# A minibinder interface on aspartate kinase

The target is aspartate kinase from Desulforhopalus singaporensis.

Target sequence, possibly a single domain: MDITEKTHIGGIKFSQELVQFSVRRTDLSDPPAEKILTRLAEKNINIPFLCSDSVTDKTTTHFCVDHSDAGQVDQIITLLPYSAKNITTIRGIGLLTLFPHRNSLGLLGRIINTLARHDLAVYTCVTSISALAFTTDFNQLDCIVEKLLDVIELPQNHAPFRQEFQLKQPPR

Starting binder: HRRRVEAPTANADALIALAQQAAKSEGPDFELSVSRDDDRRTYRLRDGDTEITITKDGDRGTVSVEER

Backbone model:
């Protein structure tokens, strides 16, 4: 087998800087995470990442907001009767989304191996037929893609990775 | 002929969740097996050519990838 062969994928997207919140559901004494999400929707706060897992035998909901919106999330959580031990907040988050042409364990293994071999953080992952997304440290996004390009290949006319770095400050 | 890489990981829970999601998809037939030995949990996700193994022992995690 040619060990230098790369997996062709359809693309990669970066997020702007986010904050990740994780809400662990231990029992019925805490409200469901949907109470937070409903309040965010009422305030028109965008949620670029949302998933749930049950790795710890209890459901944990993970979601991200833009870093400038994190204060509003903190306020909403404070006004609801959550146990503080069941809320985890991680700042300085980047979301990396890969768009494979087909789902394969070989691709997933190469990505996992690359991240682990380079001690690159992974906080939460989600996969589907059309996308693999994970949260990591925002300041590591460029490094992560550089390492992934050893094992994946992008289309020749792929768009820039970071749209937010091309923006000037918004006009008033 | 076989390639194996093993490394520590600080985020074994995220990788375990990913393996569980991949095993539930209606796409390729992935096999997930789980074993427990005291505080150690081992998750193996396989297809014909690749095996991903995630081991969590308390706060310590490792991941290995083996390709044929």
């Amino acid at each position: 087998m040619d060990i230098t062969e790369k997996t062709h994928i359809g693309g990669i997207k970066f997020s702007q800087e986010l904050v990740q919140f994780s809400v662990r559901r231990t029992d019925l004494s805490d409200p469901p995470a949907e109470k937070i999400l409903t309040r965010l929707a009422e305030k028109n706060i965008n949620i670029p990442f949302l998933c749930s897992d049950s790795v710890t035998d209890k459901t944990t909901t993970h979601f991200c907001v833009d870093h400038s919106d994190a204060g509003q999330v903190d306020q909403i959580i404070t006004l609801l009767p959550y146990s503080a031990k069941n809320i985890t907040t991680i700042r300085g988050i980047g979301l990396l989304t890969l768009f494979p042409h087909r789902n394969s364990l070989g691709l997933l293994g190469r990505i996992i191996n690359t991240l682990a071999r380079h001690d690159l953080a992974v906080y939460t992952c989600v996969t589907s037929i059309s996308a693999l997304a994970f949260t990591t440290d925002f300041n590591q996004l460029d490094c992560i893609v550089e390492k992934l390009l050893d094992v994946i290949e992008l289309p020749q006319n792929h768009a820039p990775f970071r749209q937010e770095f091309q923006l000037k400050q918004p006009p008033r | 002929h076989r390639r194996r890489v093993e490394a520590p990981t600080a985020n074994a829970d995220a990788l375990i969740a990913l393996a569980q999601q991949a095993a539930k998809s209606e796409g390729p037939d992935f096999e997930l097996s789980v074993s427990r030995d005291d505080d150690r949990r081992t998750y193996r996700l396989r297809d014909g050519d690749t095996e991903i193994t995630i081991t969590k022992d308390g706060d310590r995690g490792t991941v290995s990838v083996e390709e044929r």

Every structure and outcome here is predicted, and none rests on a measurement.

## Around target L105, V122 and C125

Round 1 makes the swap L45G in the binder's third strand, where leucine rests against target L105. By the model's reckoning, the variant is a far weaker binder than the starting sequence, which remains the working design. No reliable bound structure emerges. Glycine probably takes away nonpolar cover for target L105, and its flexibility may also loosen the strand.

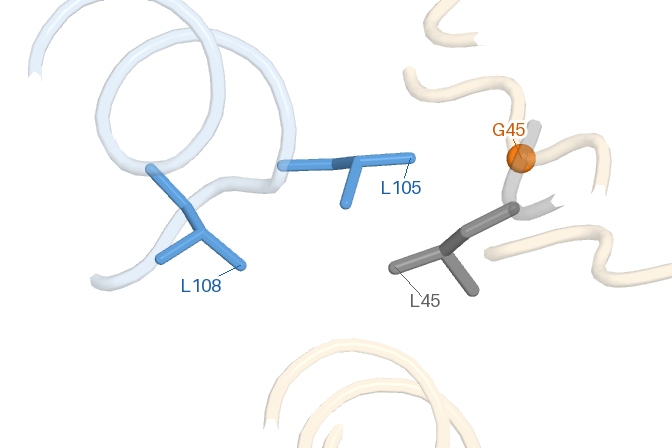
L45G beside target L105 and L108, with the old side chain in gray, the new residue in orange and the target's residues in blue. Each close-up shows one of several predicted models, with close polar atoms joined by dashes; the discussion ignores those that don't recur across predictions.

Round 2 pairs R3N with N11R. Binder R3, in the first strand, touches target I3 and lies near the like-charged target R110, while N11, in a loop, touches target V122 and hydrogen-bonds to its backbone. The pair leaves the binder weaker in prediction and is dropped. The variant's placement is uncertain, so the contacts cannot explain the loss or assign it to either swap.

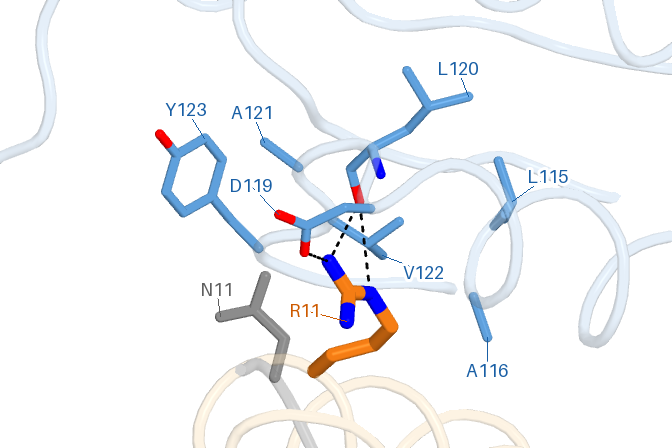
N11R with target L115, A116 and the stretch from D119 to Y123.

Round 3 combines L18K and R46A. L18, on the binder's helix, sits among target L108, C125, T127 and L132, whereas R46, in the third strand, only grazes target L105. The variant shows much poorer predicted binding and is set aside. It yields no dependable complex. The likelier culprit is lysine, since burying a charge among largely nonpolar side chains is costly.

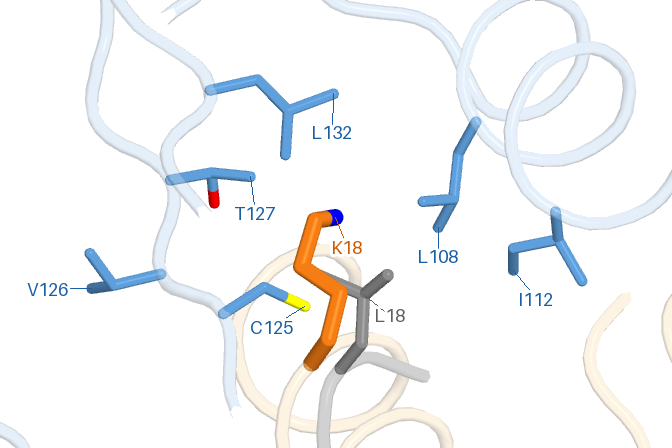
L18K among target L108, I112, C125, V126, T127 and L132.

Round 4 takes R46A alone, shortening the arginine at the edge of target L105. Relative to the working design, the swap seems to leave modelled complex formation about unaffected, and it is not kept. Alanine makes the same glancing contact. This points to L18K as the source of the previous round's loss.

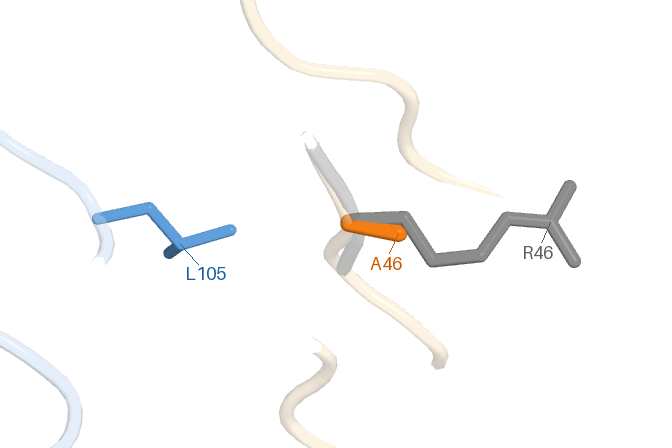
R46A next to target L105.

## The binder's sheet along the target helix

Round 5 brings P8A and V63M. Binder P8, in the first strand, brushes target A116, and V63, in the fifth, lies against target I112. The model rates this variant a far weaker binder than the working design, which stays. There is no trustworthy structure to inspect. Methionine may be too long for the space between sheet and helix, or the loss of proline may relax the backbone; the round cannot separate the two.

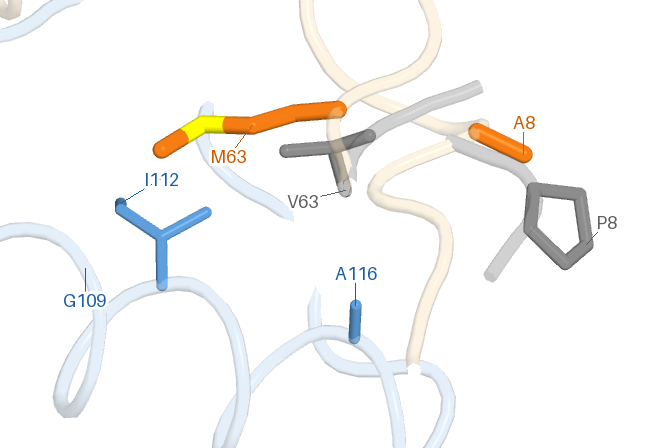
V63M and P8A with target G109, I112 and A116.

Round 6 tries V65A, also in the fifth strand, where valine covers target G109 and N113. The swap leaves a weaker predicted binder and is discarded. The alanine's contacts are uncertain. Because target G109 has no side chain, the binder probably has to supply the bulk here, and valine also suits a strand better than alanine does.

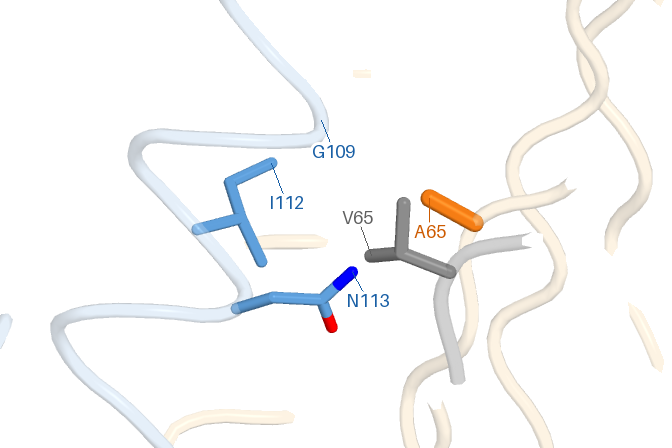
V65A opposite target G109, I112 and N113.

Round 7 replaces two aspartates, through D13V and D47S. D13 on the binder's helix touches target V55, and D47 in the third strand touches target L105. The variant shows far poorer computed binding and is not adopted. The model cannot place it with confidence. Both swaps remove negative charge, but neither aspartate has a salt bridge to the target, so the contacts offer no clear cause.

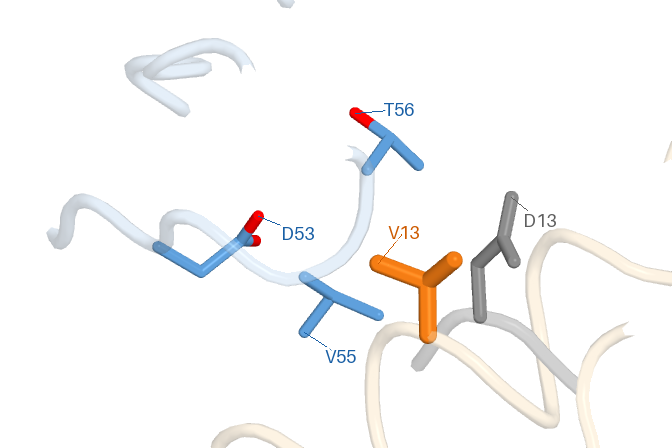
D13V near target D53, V55 and T56.

Round 8 joins L45Q to E67D. Binder L45 leans on target L105, and E67, in the fifth strand, forms a salt bridge with target R110. Relative to the working design, the pair is predicted to strongly disfavor complex formation, and it is dropped. No settled arrangement results. A polar amide may be a poor partner for target L105, and the shorter aspartate may fall short of target R110.

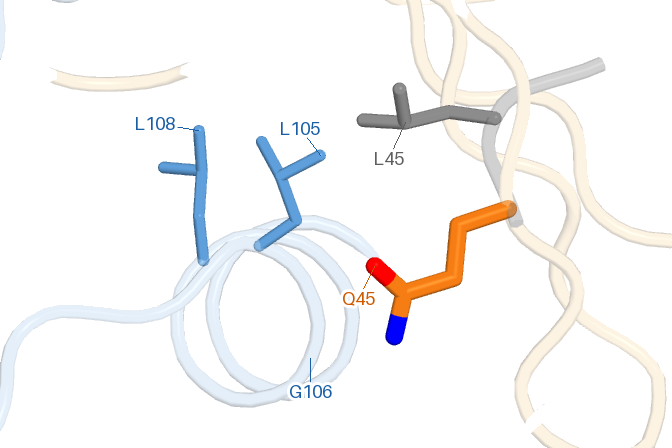
L45Q with target L105, G106 and L108.

## The binder's helix and the patch from target N103 to L108

Round 9 makes two helix swaps, A14G and A22Y. Binder A14 lies against target V122 and T124, while A22 scarcely reaches target L108 and T127. By the model's reckoning, the variant is a stronger binder, and it becomes the working design.

The tyrosine contacts target N103, S104, L108 and L132 and hydrogen-bonds to the backbone of S104. The glycine only skims target V122. Elsewhere, binder T9 gains target A116 and binder L15 gains target L115 and A116, while binder D13, I16 and A17 let go of the target's D53 and V55 patch. The ring plausibly fills space that alanine leaves open, though glycine may also help the helix settle.

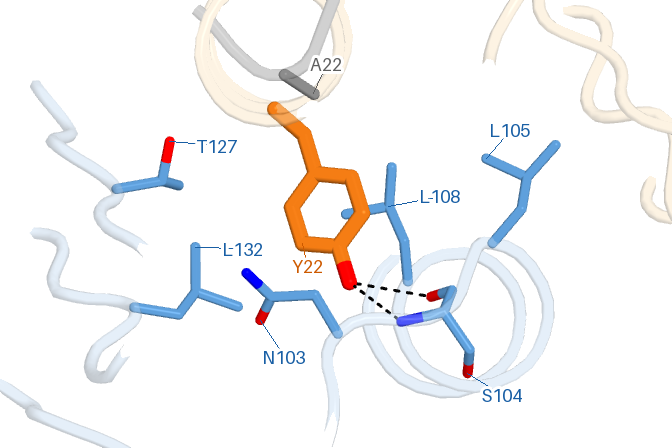
A22Y with target N103, S104, L105, L108, T127 and L132.

Round 10 tries D47L, at the third-strand aspartate that touches target L105. The swap leaves the binder far weaker in prediction and is not kept. No reliable complex is found. Proximity to a target leucine is evidently not enough to make a position favor a nonpolar residue. Aspartate may support the binder's local fold, which would also fit round 7.

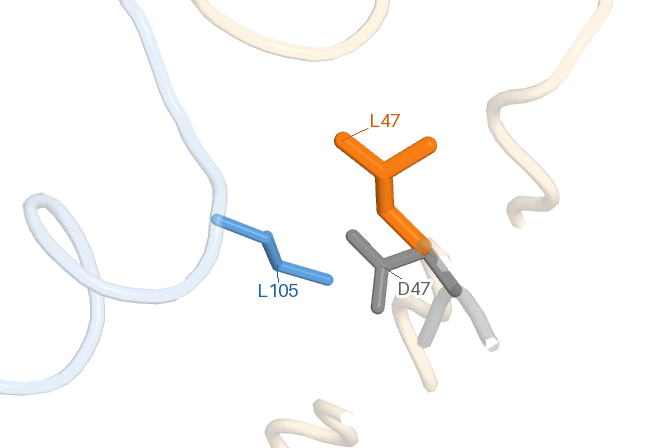
D47L beside target L105.

Round 11 combines L45M and E67D, changing the leucine against target L105 and the glutamate paired with target R110. The variant shows poorer predicted binding, so the working design stands. Methionine still meets target L105, and binder Y22 gains contact with that residue and a hydrogen bond to its backbone. The aspartate, however, has no lasting target contact. The missing salt bridge is a plausible cause, although methionine may contribute.

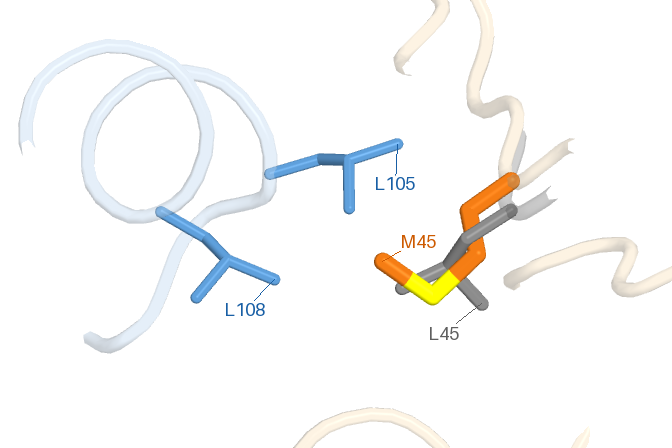
L45M with target L105 and L108.

Round 12 pairs N11L with Y22G. Binder N11 now touches target A121 and hydrogen-bonds to the backbone of target V122, while Y22 spans target N103, S104, L108 and L132. Relative to the working design, the pair seems to disfavor complex formation in the model, and neither swap is kept. The binder docks differently, with the leucine against target V122 and C125 and its backbone hydrogen-bonded to that of target Y123. The glycine holds no stable contact. Losing the ring probably matters, but the altered docking clouds the comparison.

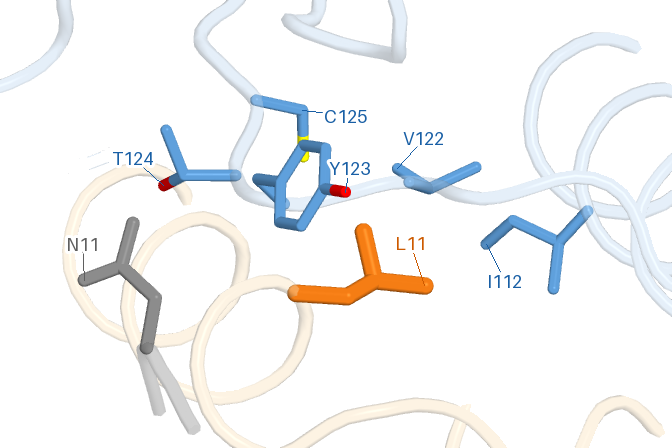
N11L near target I112 and V122 through C125, with the old binder laid onto the new pose.

Round 13 makes G14L and Y22F. Binder G14 just brushes target V122, and Y22 lies on the patch around target L108, hydrogen-bonded to the backbone of target S104. The model rates the variant a far weaker binder than the working design, and it is discarded. Its contacts cannot be read with confidence. Leucine may crowd the helix away from the target, and phenylalanine lacks tyrosine's hydrogen-bonding hydroxyl; either could be responsible.

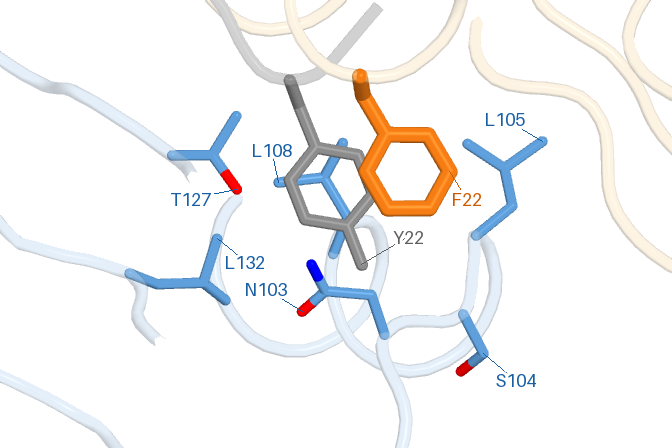
Y22F among target N103, S104, L105, L108, T127 and L132.

## The target loop and strand from D119 to T127

Round 14 tries Q21R on the binder's helix, where glutamine touches target C125 and T127 and shares a backbone hydrogen bond with T127. The swap leaves an about equally good predicted binder and is not carried forward. Arginine contacts target C51, C125 and V126, hydrogen-bonds to the backbones of target S52 and C125, and forms a salt bridge with target D53. These gains may be offset by losing target T127 and by the cost of desolvating and ordering a long, charged side chain.

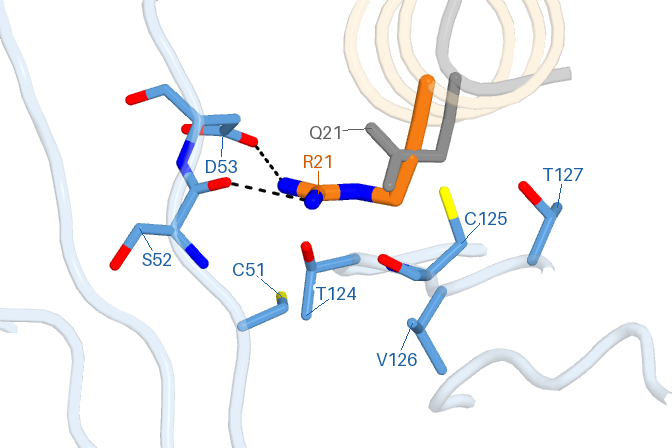
Q21R with target C51 through D53 and T124 through T127.

Round 15 introduces N11Y and L45Y, at the loop asparagine beside target A121 and V122 and the strand leucine on target L105. The variant shows much poorer computed binding and is dropped. It has no convincing placement on the target. Either ring could be too bulky. Every replacement of binder L45 has come with a loss, suggesting a close fit for leucine, though only L45G is tested alone.

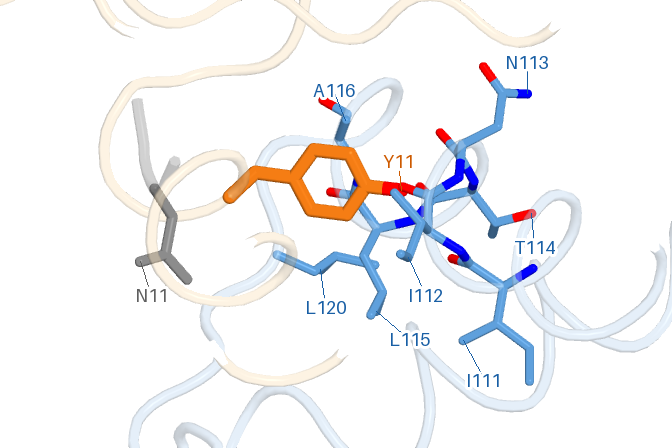
N11Y near target I111 through A116 and L120, with the variant laid onto the earlier design's pose.

Round 16 combines N11R and L18M. Binder N11 touches target A121 and bonds to the backbone of target V122, while L18 rests on target L108, C125 and L132. Relative to the working design, the pair is predicted to strongly favor complex formation, and both swaps are carried forward.

Arginine lies along target D119, L120 and A121, forming a salt bridge with D119 and a hydrogen bond to its backbone. Methionine keeps target L108 and C125, gives up L132, and reaches I112, L115, V122 and F134. Binder Y22 also picks up target L105, while binder Q21 loses its packing against target T127. Flexible, uncharged methionine probably follows the nonpolar pocket while arginine secures its rim. Neither earns sole credit, and N11R also appears in the losing pair of round 2, so its value may depend on its surroundings.

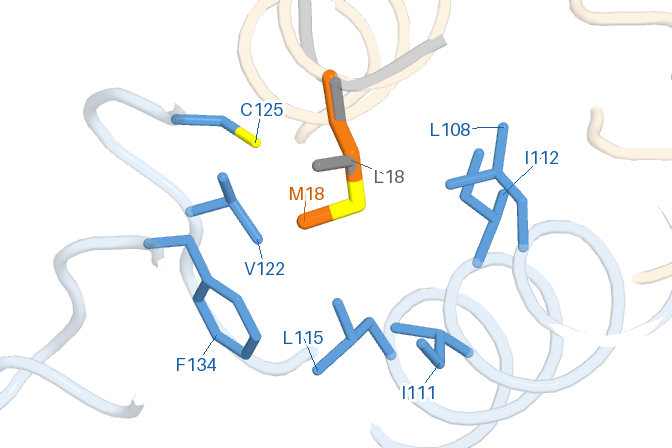
L18M among target L108, I111, I112, L115, V122, C125 and F134.

Round 17 tries R11S, replacing the arginine that runs along target D119, L120 and A121. By the model's reckoning, the variant is a weaker binder than the working design, so arginine stays. Serine hydrogen-bonds to the backbone of target V122, which binder L15 now touches too, but the links to target D119 are gone. Arginine's reach and charge appear useful in this setting.

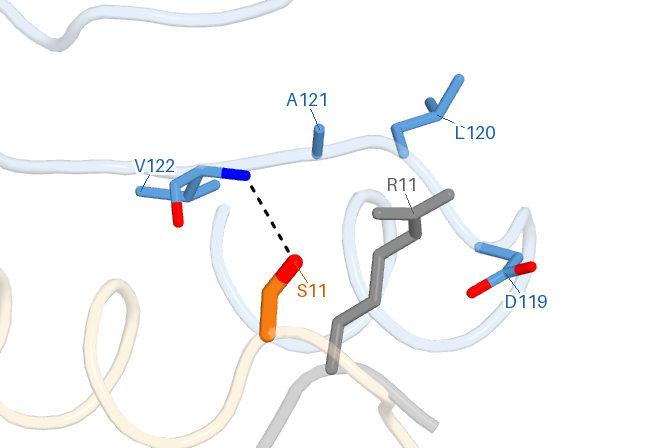
R11S beside target D119, L120, A121 and V122.

## The binder's first strand

Round 18 makes R3S. In the working design, this arginine hydrogen-bonds to target T4 and the backbone of target D2. The swap leaves the binder stronger in prediction and joins the working design. Serine has no persistent target contact, and binder Y22 loses its hydrogen bond to target S104, so the contacts do not explain the gain. Less repulsion from target R110 is conceivable, but R3N removes the same charge in the losing pair of round 2.

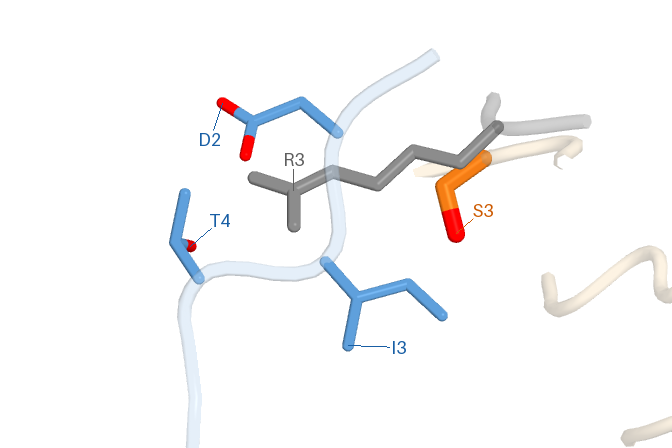
R3S with target D2, I3 and T4.

Round 19 tries P8S, at the proline that lightly touches target A116. The variant shows essentially unchanged predicted binding, and proline is retained. The serine makes no lasting contact, but its neighbors rearrange. Binder S3 hydrogen-bonds to target N113, and binder V5 moves from there to target A116 and R117, which binder A7 releases. The strand seems to trade one set of contacts for a comparable one.

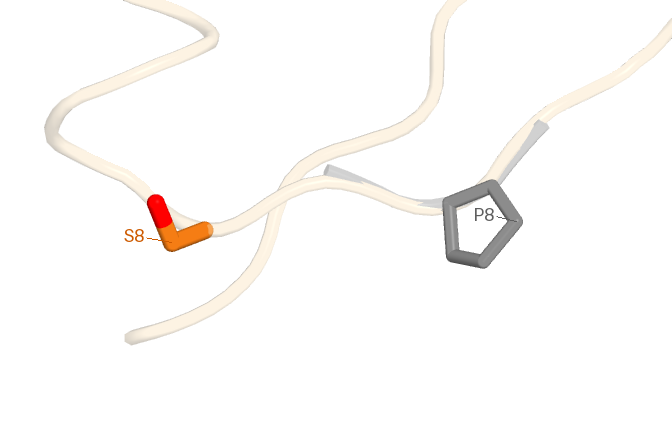
P8S with the old binder laid onto the new pose and no target residue close enough to be drawn.

## The interface as a whole

The best design is the one from round 18. It carries R3S, N11R, A14G, L18M and A22Y, has a confidently modelled interface, and is predicted to bind far better than the start.

Final binder: HRSRVEAPTARADGLIAMAQQYAKSEGPDFELSVSRDDDRRTYRLRDGDTEITITKDGDRGTVSVEER

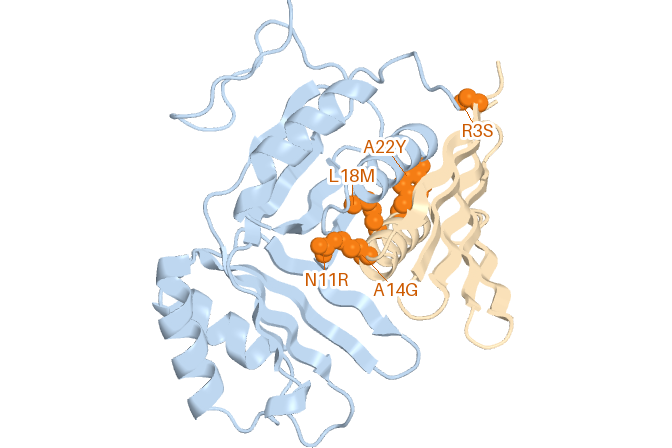
The final complex, with the target in pale blue, the binder in pale orange and the side chains that differ from the start as orange spheres.

The predictions favor a binder whose helix and sheet together cover the target helix from L105 to R117. On the binder's helix, they favor a flexible, nonpolar methionine at 18 for the pocket lined by target L108, I111, I112, L115, V122, C125 and F134, with leucine at 15 alongside. Tyrosine at 22, adopted together with glycine at 14, covers target N103 through L105 and L108 and bonds to the backbone of L105. Polar binder Q21 and S25 hold target T127. At the edges, long charged side chains are preferred: arginine at 11 for target D119 and, probably, glutamate at 67 for target R110.

On the sheet, the predictions favor keeping leucine at 45 and aspartate at 47, which surround target L105 together with binder F30, T50 and I52. Compact valines at 63 and 65 suit the target helix, and serine is preferred over arginine at 3. The clearest things to avoid are glycine at 45, leucine at 47, alanine at 65 and a buried lysine at 18. Paired swaps also caution against bulk at 14 or 63, replacing the tyrosine at 22, and shortening the acid at 67.